The target is a DUF4258 domain-containing protein from Bacillota. The site on it spans a helix bearing histidine and arginine side chains, the neighbouring strands, and a tyrosine-rich loop. A 91-residue minibinder meets this surface mainly through its fourth and fifth helices. All structures and binding outcomes here are computational estimates, and none has been measured.

Target sequence: MDTIKIEDIQALCNARKIIWSSHCAQRLIKRNIPKADVKNALLNGEIIEQYPTDYPYPSCLVLGLTLKQLYLHVVGAIGNEALFMITAYYPNRDKWMPDFKTRKEQKQ

Starting binder: GRSLREQLLGPTMREVRATMKRLVRRYIGDPRLQRSYERTIDRASDEEIRRFIESFFKYAPKAIPGDEDEEDLVDEFVDKLQVFLYVAGNQ

Predicted starting complex, target first:
């Protein structure tokens, strides 16, 4: 199992080694999330969850800020010297404590 | 219609591969990527595909905002499917 470090994500972002799928890009447009905001959130963010057994590559959840200082969650996977963008979204208070780092207890 | 879980977690591998190809055709607009991904789906082993699918359902509730409907789950699956197919196609 691999633990992802935020510095590894930031190095790949700065090296322009981010892989964006067309479907991911379409979902970001639907959610009104420019790629620049995803990059900013990665560069100023922190990893708040690790998914070390994700396949084919381990992944993590980053909390960061958009250029307009809104909280953004970004999920990415690292492997083969690249950062694969899985998704990004504005976190929902229905599921997250006010710090957007701690999940609320799931209702049944 | 059948849920994504029902389409991927019970059927034969032939049916699972057919579902994956249908999703590629539906959601991936670039014809060159579609052809490459469909070839990769055919070439990937049963074990790799099953591991990918099991991983998706293991992490989906934790990685996706809650209360997502079936359409959102399908969208997230396609996002992760592209990562899987990119990797499998370059191995």
């Amino acid at each position: 199992m691999d633990t992802i470090k935020i510095e590894d994500i930031q190095a790949l972002c700065n090296a322009r080694k981010i892989i964006w799928s067309s479907h991911c890009a379409q979902r970001l447009i639907k959610r009104n999330i420019p790629k620049a905001d995803v990059k900013n959130a990665l560069l100023n963010g922190e990893i708040i969850e690790q998914y070390p057994t994700d396949y084919p590559y381990p992944s993590c959840l980053v909390l960061g800020l958009t250029l307009k200082q809104l909280y953004l969650h970004v999920v990415g996977a690292i492997g083969n010297e690249a950062l694969f963008m899985i998704t990004a979204y504005y976190p929902n208070r229905d599921k997250w404590m006010p710090d957007f780092k701690t999940r609320k207890e799931q209702k049944q | 219609g059948r849920s994504l879980r029902e389409q991927l977690l019970g059927p034969t591998m032939r049916e699972v591969r057919a579902t994956m190809k249908r999703l590629v055709r539906r959601y991936i607009g670039d014809p060159r990527l579609q052809r490459s991904y469909e070839r990769t789906i055919d070439r990937a082993s049963d074990e790799e595909i099953r591991r990918f699918i099991e991983s998706f359902f293991k992490y989906a509730p934790k990685a996706i905002p809650g209360d997502e409907d079936e359409e959102d789950l399908v969208d997230e699956f396609v996002d992760k499917l592209q990562v899987f197919l990119y990797v499998a196609g370059n191995q």

Each mutant is built on and compared with the template, meaning the best design so far. Substitutions are always in the binder.

## Tyr59His and Lys62Leu

Tyr59 lies against target Tyr51, Thr53 and Asp54 and hydrogen-bonds to Thr53, while the backbone of Lys62 bonds to target Tyr51 and Arg103. Bearing Tyr59His and Lys62Leu, the binder is predicted to bind with about unchanged strength, so the template stays. His59 keeps the Tyr51 packing and a bond to Thr53, which may be enough, although Leu62 only grazes Arg103.

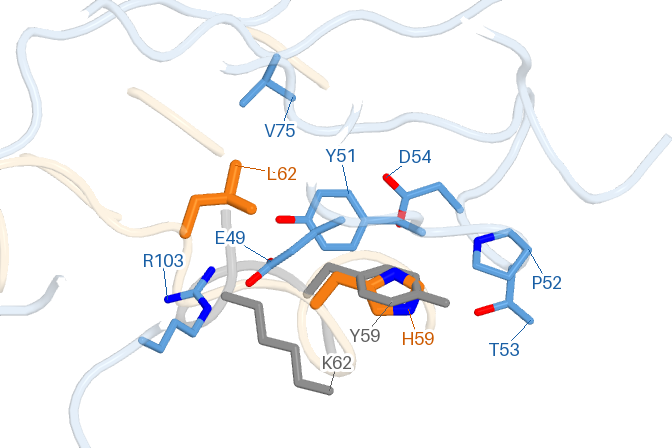
Tyr59His and Lys62Leu near target Tyr51, Thr53 and Arg103, with old side chains gray, new ones orange and target residues blue. The close-ups each come from a single predicted structure, whose polar contacts are dashed; some don't hold up in repeat predictions, and the text doesn't count them.

## Val78Met

Val78, in the fifth helix, rests against target His23. Versus the template, Val78Met is predicted to bind about equally well and is not kept. Methionine makes the same contact, so its extra length apparently adds little.

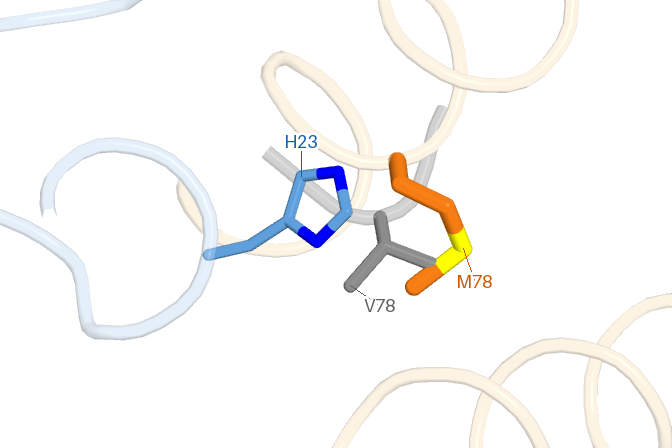
Val78Met beside target His23.

## Arg51Ile

Arg51, in the fourth helix, leans on target Tyr55. The Arg51Ile mutant's computed affinity is seemingly the same as that of the template, which stays. Isoleucine also reaches the ring, suggesting that this contact needs only some hydrocarbon surface.

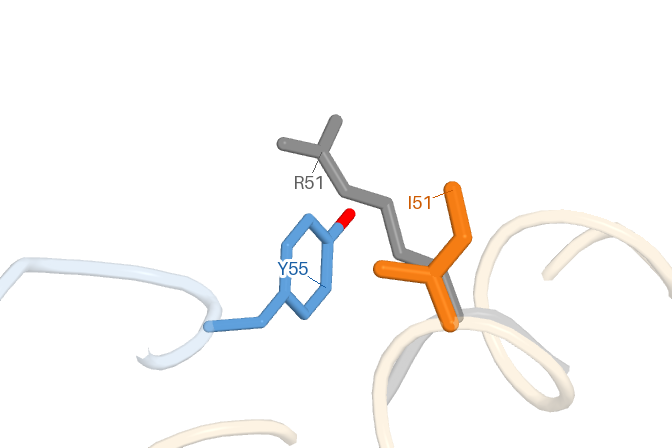
Arg51Ile beside target Tyr55.

## Asp67Gln

Asp67 sits in the loop between the two interface helices and just brushes target Lys95. Next to the template, the Asp67Gln mutant is predicted to bind better, and it becomes the new template. Gln67 has no steady target partner, so the contacts don't explain the gain.

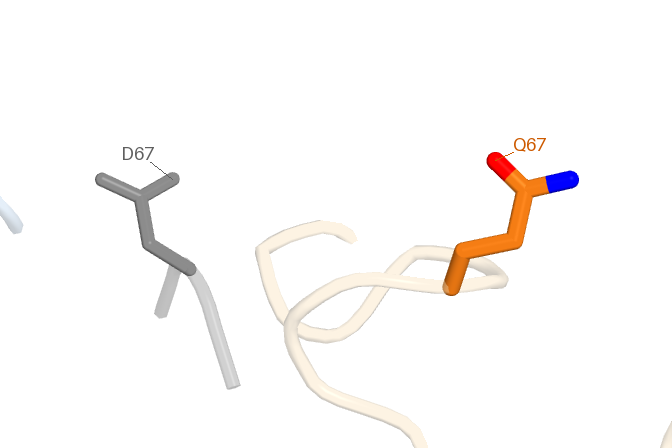
Asp67Gln, with the old binder laid onto the new pose and no target residue close enough to draw.

## Asp75Leu

Asp75, in the fifth helix, hydrogen-bonds to target His23 and forms a salt bridge with target Arg27. The Asp75Leu change seems to help predicted binding and is carried forward. Leu75 gives up the salt bridge but still lies against Arg27 and bonds to His23 through its backbone. Binder Asp79 also trades a hydrogen bond to target Cys24 for one to His23. Arginine has a long hydrocarbon stem, and covering it may be worth more here than pairing with its charge.

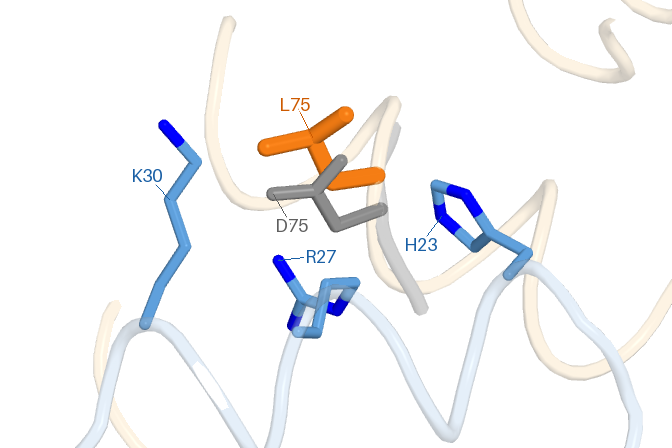
Asp75Leu with target His23, Arg27 and Lys30.

## Asp79Trp

One helical turn along, Asp79 bonds to target His23 and pairs with target Arg27. So here's the deal with the Asp79Trp mutant: it is predicted to bind far worse, and it is dropped. The model cannot place this binder reliably, so there are no new contacts to trust. Probably the bulky indole fits poorly in this polar spot, and it cannot replace the salt bridge.

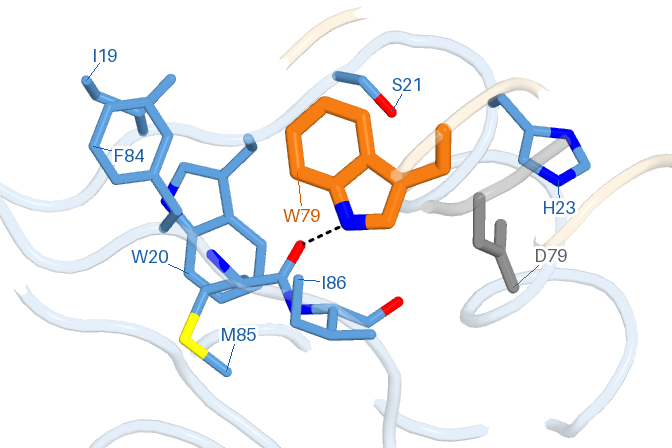
Asp79Trp with target Ser21, His23, Phe84 and Ile86.

## Asp72Glu

Asp72, early in the fifth helix, hardly reaches target Arg27. With the Asp72Glu substitution, the binder is expected to bind more strongly, and this becomes the template. Glu72 forms salt bridges with both Arg27 and Arg31 of the target. The charge is unchanged, so the likely benefit is reach: one more methylene brings the carboxylate to the arginines.

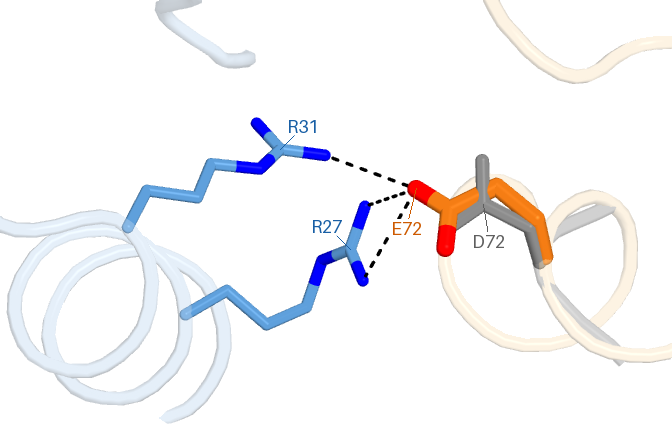
Asp72Glu with target Arg27 and Arg31.

## Glu68Asp

Glu68, in the binder's loop, makes a salt bridge with target Lys95. Against the template, Glu68Asp binds about equally well in the prediction and is left behind. The shorter Asp68 scarcely meets the lysine. This bridge seems to contribute little, as is common for ion pairs on flexible loops.

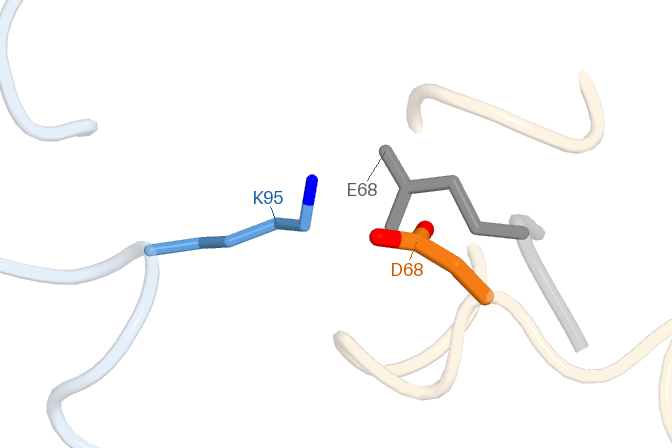
Glu68Asp near target Lys95.

## Glu76Trp

Glu76, in the fifth helix, has only a glancing contact with target Arg27. The Glu76Trp mutant's modelled affinity appears level with the template's, so glutamate stays. Trp76 settles against target Thr87, but that added packing brings no clear benefit.

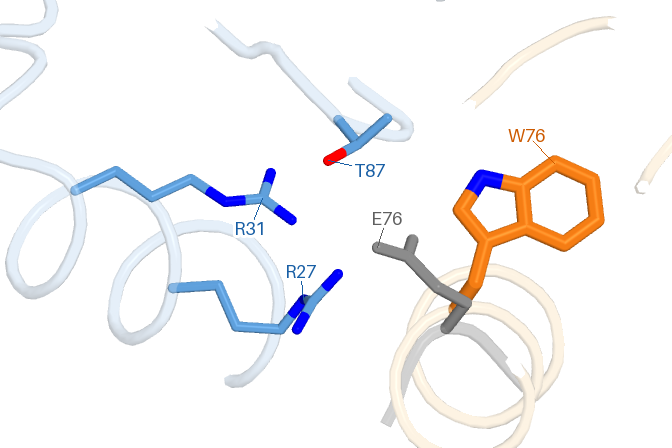
Glu76Trp with target Arg27, Arg31 and Thr87.

## Ser55His and Lys62Glu

In the fourth helix, Ser55 hydrogen-bonds to target Asp54 and the backbone of target Tyr55, while the Lys62 backbone bonds to target Arg103. Next to the template, the mutant with Ser55His and Lys62Glu is predicted to bind far worse and is discarded. No dependable pose emerges. Histidine may be too large for serine's place against the target loop, or a negative charge at 62 may be unwelcome; this pair cannot separate the two.

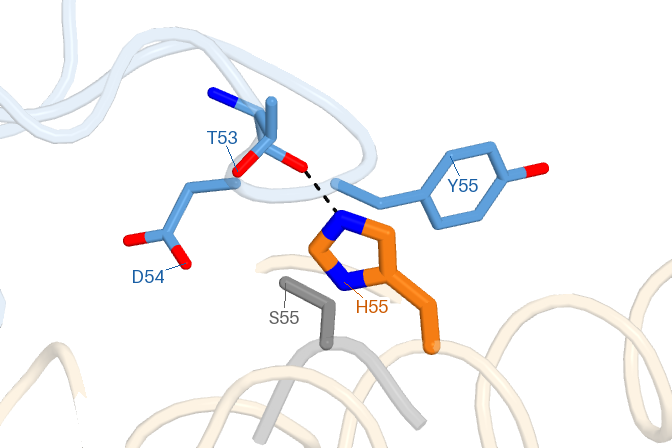
Ser55His with target Thr53, Asp54 and Tyr55.

## Ile28Asn

Ile28 sits in a binder loop, at the very edge of contact with target His23. The Ile28Asn change seems to hurt predicted binding badly and is not kept. Asn28 is just as marginal a contact, yet the pose shifts. Binder Ser55 loses its bond to target Asp54 and its packing against target Tyr55, while a few new contacts form elsewhere. Isoleucine may support the binder's own fold in a way that polar asparagine cannot.

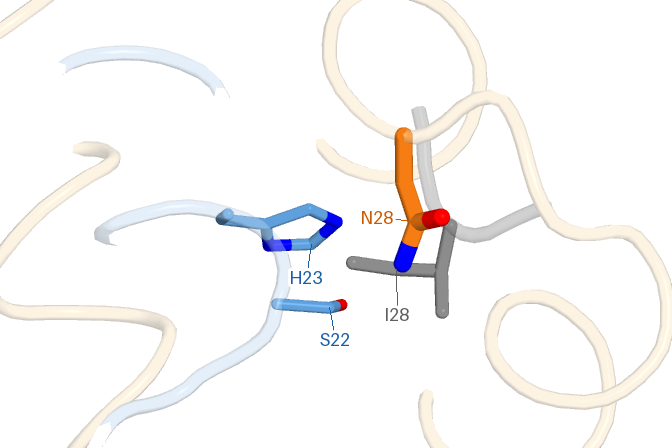
Ile28Asn near target Ser22 and His23.

## Val87Ala

Val87, late in the fifth helix, nestles against target Pro56, Tyr57 and Phe84. Here's the deal with Val87Ala: predicted binding is worse, so valine stays. Ala87 still touches Pro56 and Tyr57 but no longer reaches Phe84, and binder Val83 loses target Ile86. Removing two methyl groups probably leaves this hydrophobic patch underfilled.

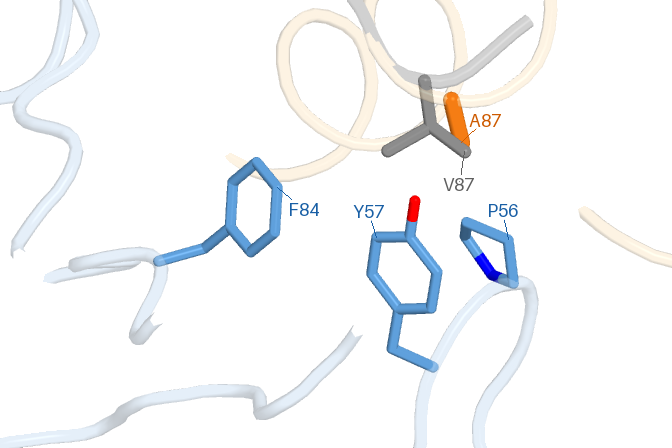
Val87Ala with target Pro56, Tyr57 and Phe84.

## Tyr27His and Glu76Tyr

Binder Tyr27, in the second helix, skims target His23 and Gln26, and Glu76 skims target Arg27. Bearing Tyr27His and Glu76Tyr, the binder is predicted to bind more strongly, and both join the template. His27 remains peripheral, whereas Tyr76 lies across target Ile86 and Thr87, and binder Lys62 gains packing against target Tyr51. Covering the strand with Tyr76 is a plausible explanation, but neither substitution is tested alone, and tryptophan at 76 reaches Thr87 without helping.

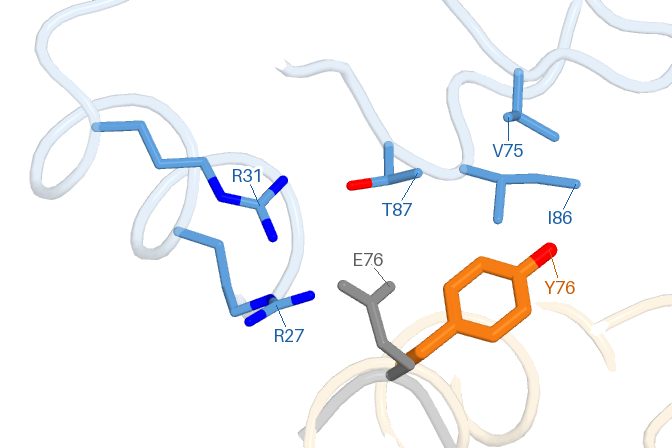
Glu76Tyr with target Arg27, Ile86 and Thr87.

## Val83Tyr

Val83, in the fifth helix, contacts target Phe84. Versus the template, Val83Tyr is computed to bind about equally well and is not adopted. Tyr83 spreads over target Pro56, Tyr57, Phe84 and Ile86 and hydrogen-bonds to the Tyr57 backbone. The cost of fitting the ring and stripping water from its hydroxyl may offset those additions.

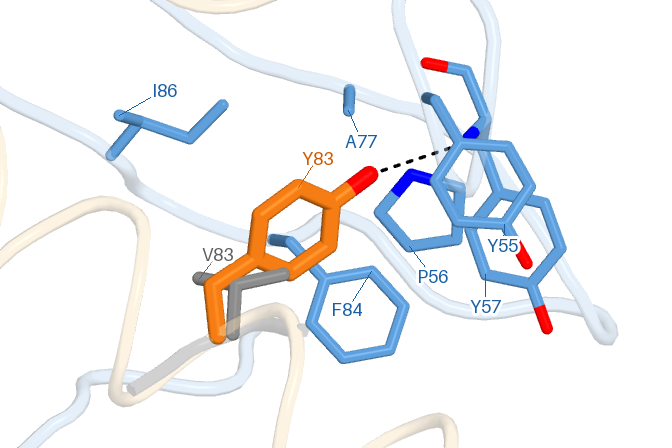
Val83Tyr with target Pro56, Tyr57, Phe84 and Ile86.

## Phe52Arg and Phe84Val

Binder Phe52 and Phe84, one from each interface helix, both press on target Tyr55, and the latter also meets target Pro56. With Phe52Arg and Phe84Val, computed affinity appears far lower than the template's, and both are dropped. Arg52 touches and hydrogen-bonds to Tyr55, and Val84 keeps both partners, but binder Leu75 and Lys80 lose their packing on target Arg27 and Ile86, respectively. Two aromatic rings probably enclose the tyrosine better, though either substitution could account for the loss.

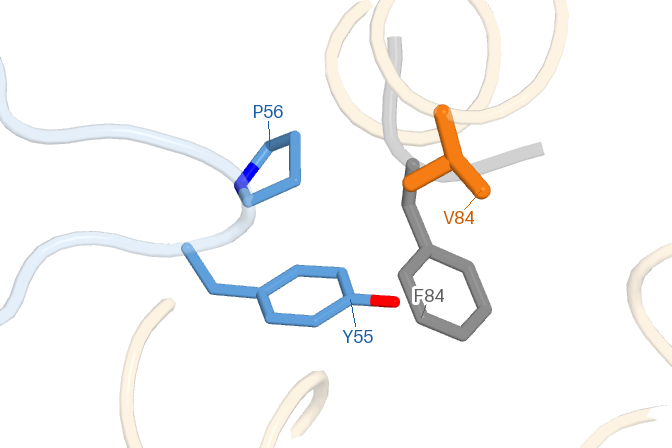
Phe84Val with target Tyr55 and Pro56, the old binder laid onto the new pose.

## Lys62Ser and Leu75Tyr

Lys62 rests on target Tyr51 and bonds through its backbone to target Arg103, while Leu75 covers target His23 and Arg27. Next to the template, the mutant with Lys62Ser and Leu75Tyr is predicted to bind about equally well, so neither is kept. Both new residues retain those partners, though binder Glu72 loses its bridge to Arg27. Backbone bonding at 62 and packing at 75 apparently work with more than one side chain.

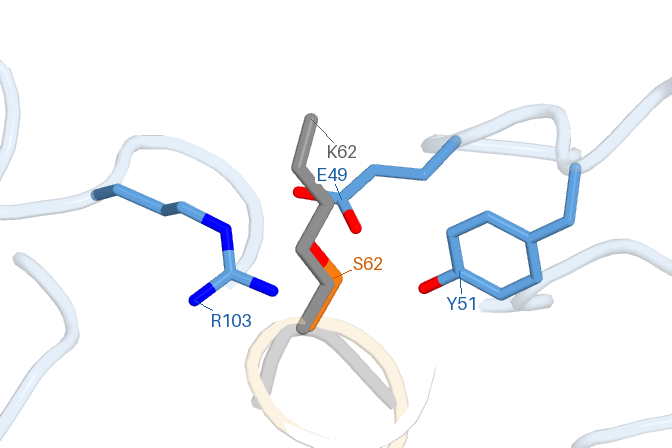
Lys62Ser with target Glu49, Tyr51 and Arg103.

## Gln82Tyr

Gln82, in the fifth helix, hydrogen-bonds to the target's Ser21, Ser22 and His23 backbone. The Gln82Tyr change seems to do little to predicted binding, and the template stands. Tyr82 loses those bonds but stays against Ser21, while binder Leu75 and Asp79 gain contacts with His23. These may compensate, or glutamine's bonds may be worth little more than those it makes with water.

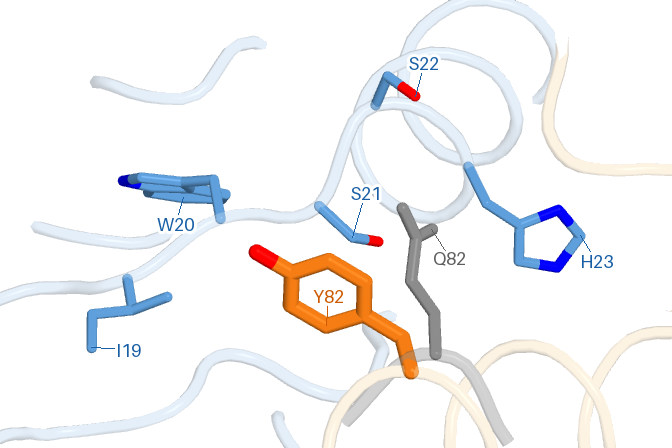
Gln82Tyr with target Ser21, Ser22 and His23.

## Pro65Phe and Asp79His

Pro65, in the binder's loop, sits on target Tyr89, and Asp79 links target His23 and Arg27. So here's the deal with Pro65Phe plus Asp79His: the mutant is predicted to bind worse and is set aside. Phe65 instead meets target Lys95, Trp96 and Arg103. His79 keeps a bond to His23 and adds contacts with target Cys24 and Ile86, but has no salt bridge to Arg27. Losing that bridge would fit the Asp79Trp result too, although replacing the loop's rigid proline may also matter.

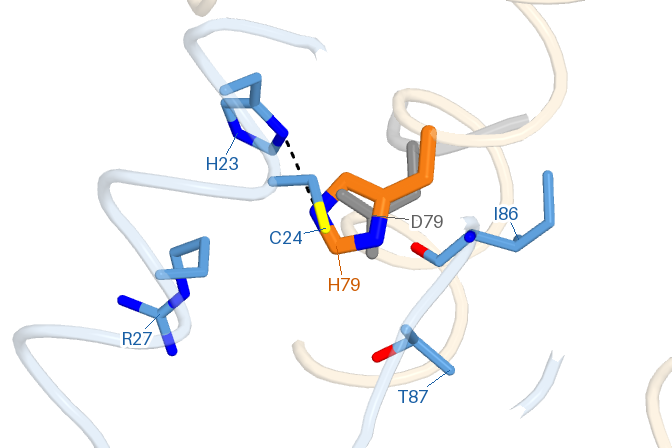
Asp79His with target His23, Cys24, Arg27 and Ile86.

## The design and the site

The best design carries Tyr27His, Asp67Gln, Asp72Glu, Asp75Leu and Glu76Tyr, and is predicted to bind far better than the start.

Final binder: GRSLREQLLGPTMREVRATMKRLVRRHIGDPRLQRSYERTIDRASDEEIRRFIESFFKYAPKAIPGQEDEEELVLYFVDKLQVFLYVAGNQ

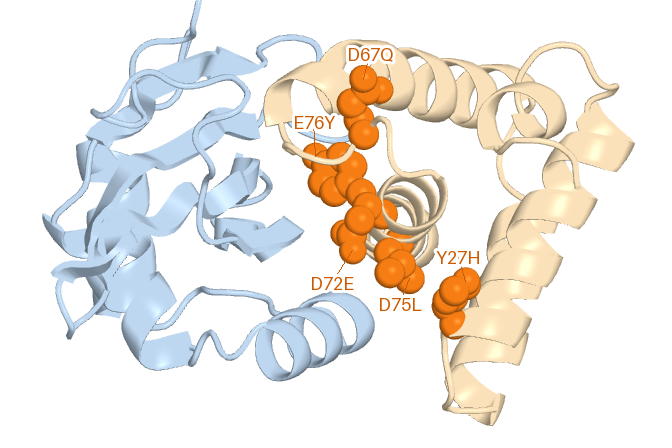
The whole final complex, with the target pale blue, the binder pale orange and side chains that differ from the start as orange spheres.

Facing the target's helix, the predictions favor acids that reach its arginines: glutamate at binder position 72 and aspartate at 79. Between them, they favor an uncharged packing residue such as leucine at 75. Tyrosine at 76, covering target Ile86 and Thr87, is favored together with histidine at 27, and glutamine is preferred to aspartate at 67 for no visible reason.

Around target Tyr55, the predictions favor keeping binder Phe52, Phe84 and the small, hydrogen-bonding Ser55, although that evidence comes from paired substitutions. Binder position 87 does better with valine's hydrophobic bulk than with alanine. Positions 51, 59, 68, 78, 82 and 83 tolerate the alternatives tried, and extra contacts alone do not guarantee a predicted gain.

The things to avoid, on these predictions, are a ring in place of binder Asp79, thinner hydrophobic cover over the target's Tyr55 loop, and a polar replacement for binder Ile28, even though it hardly meets the target.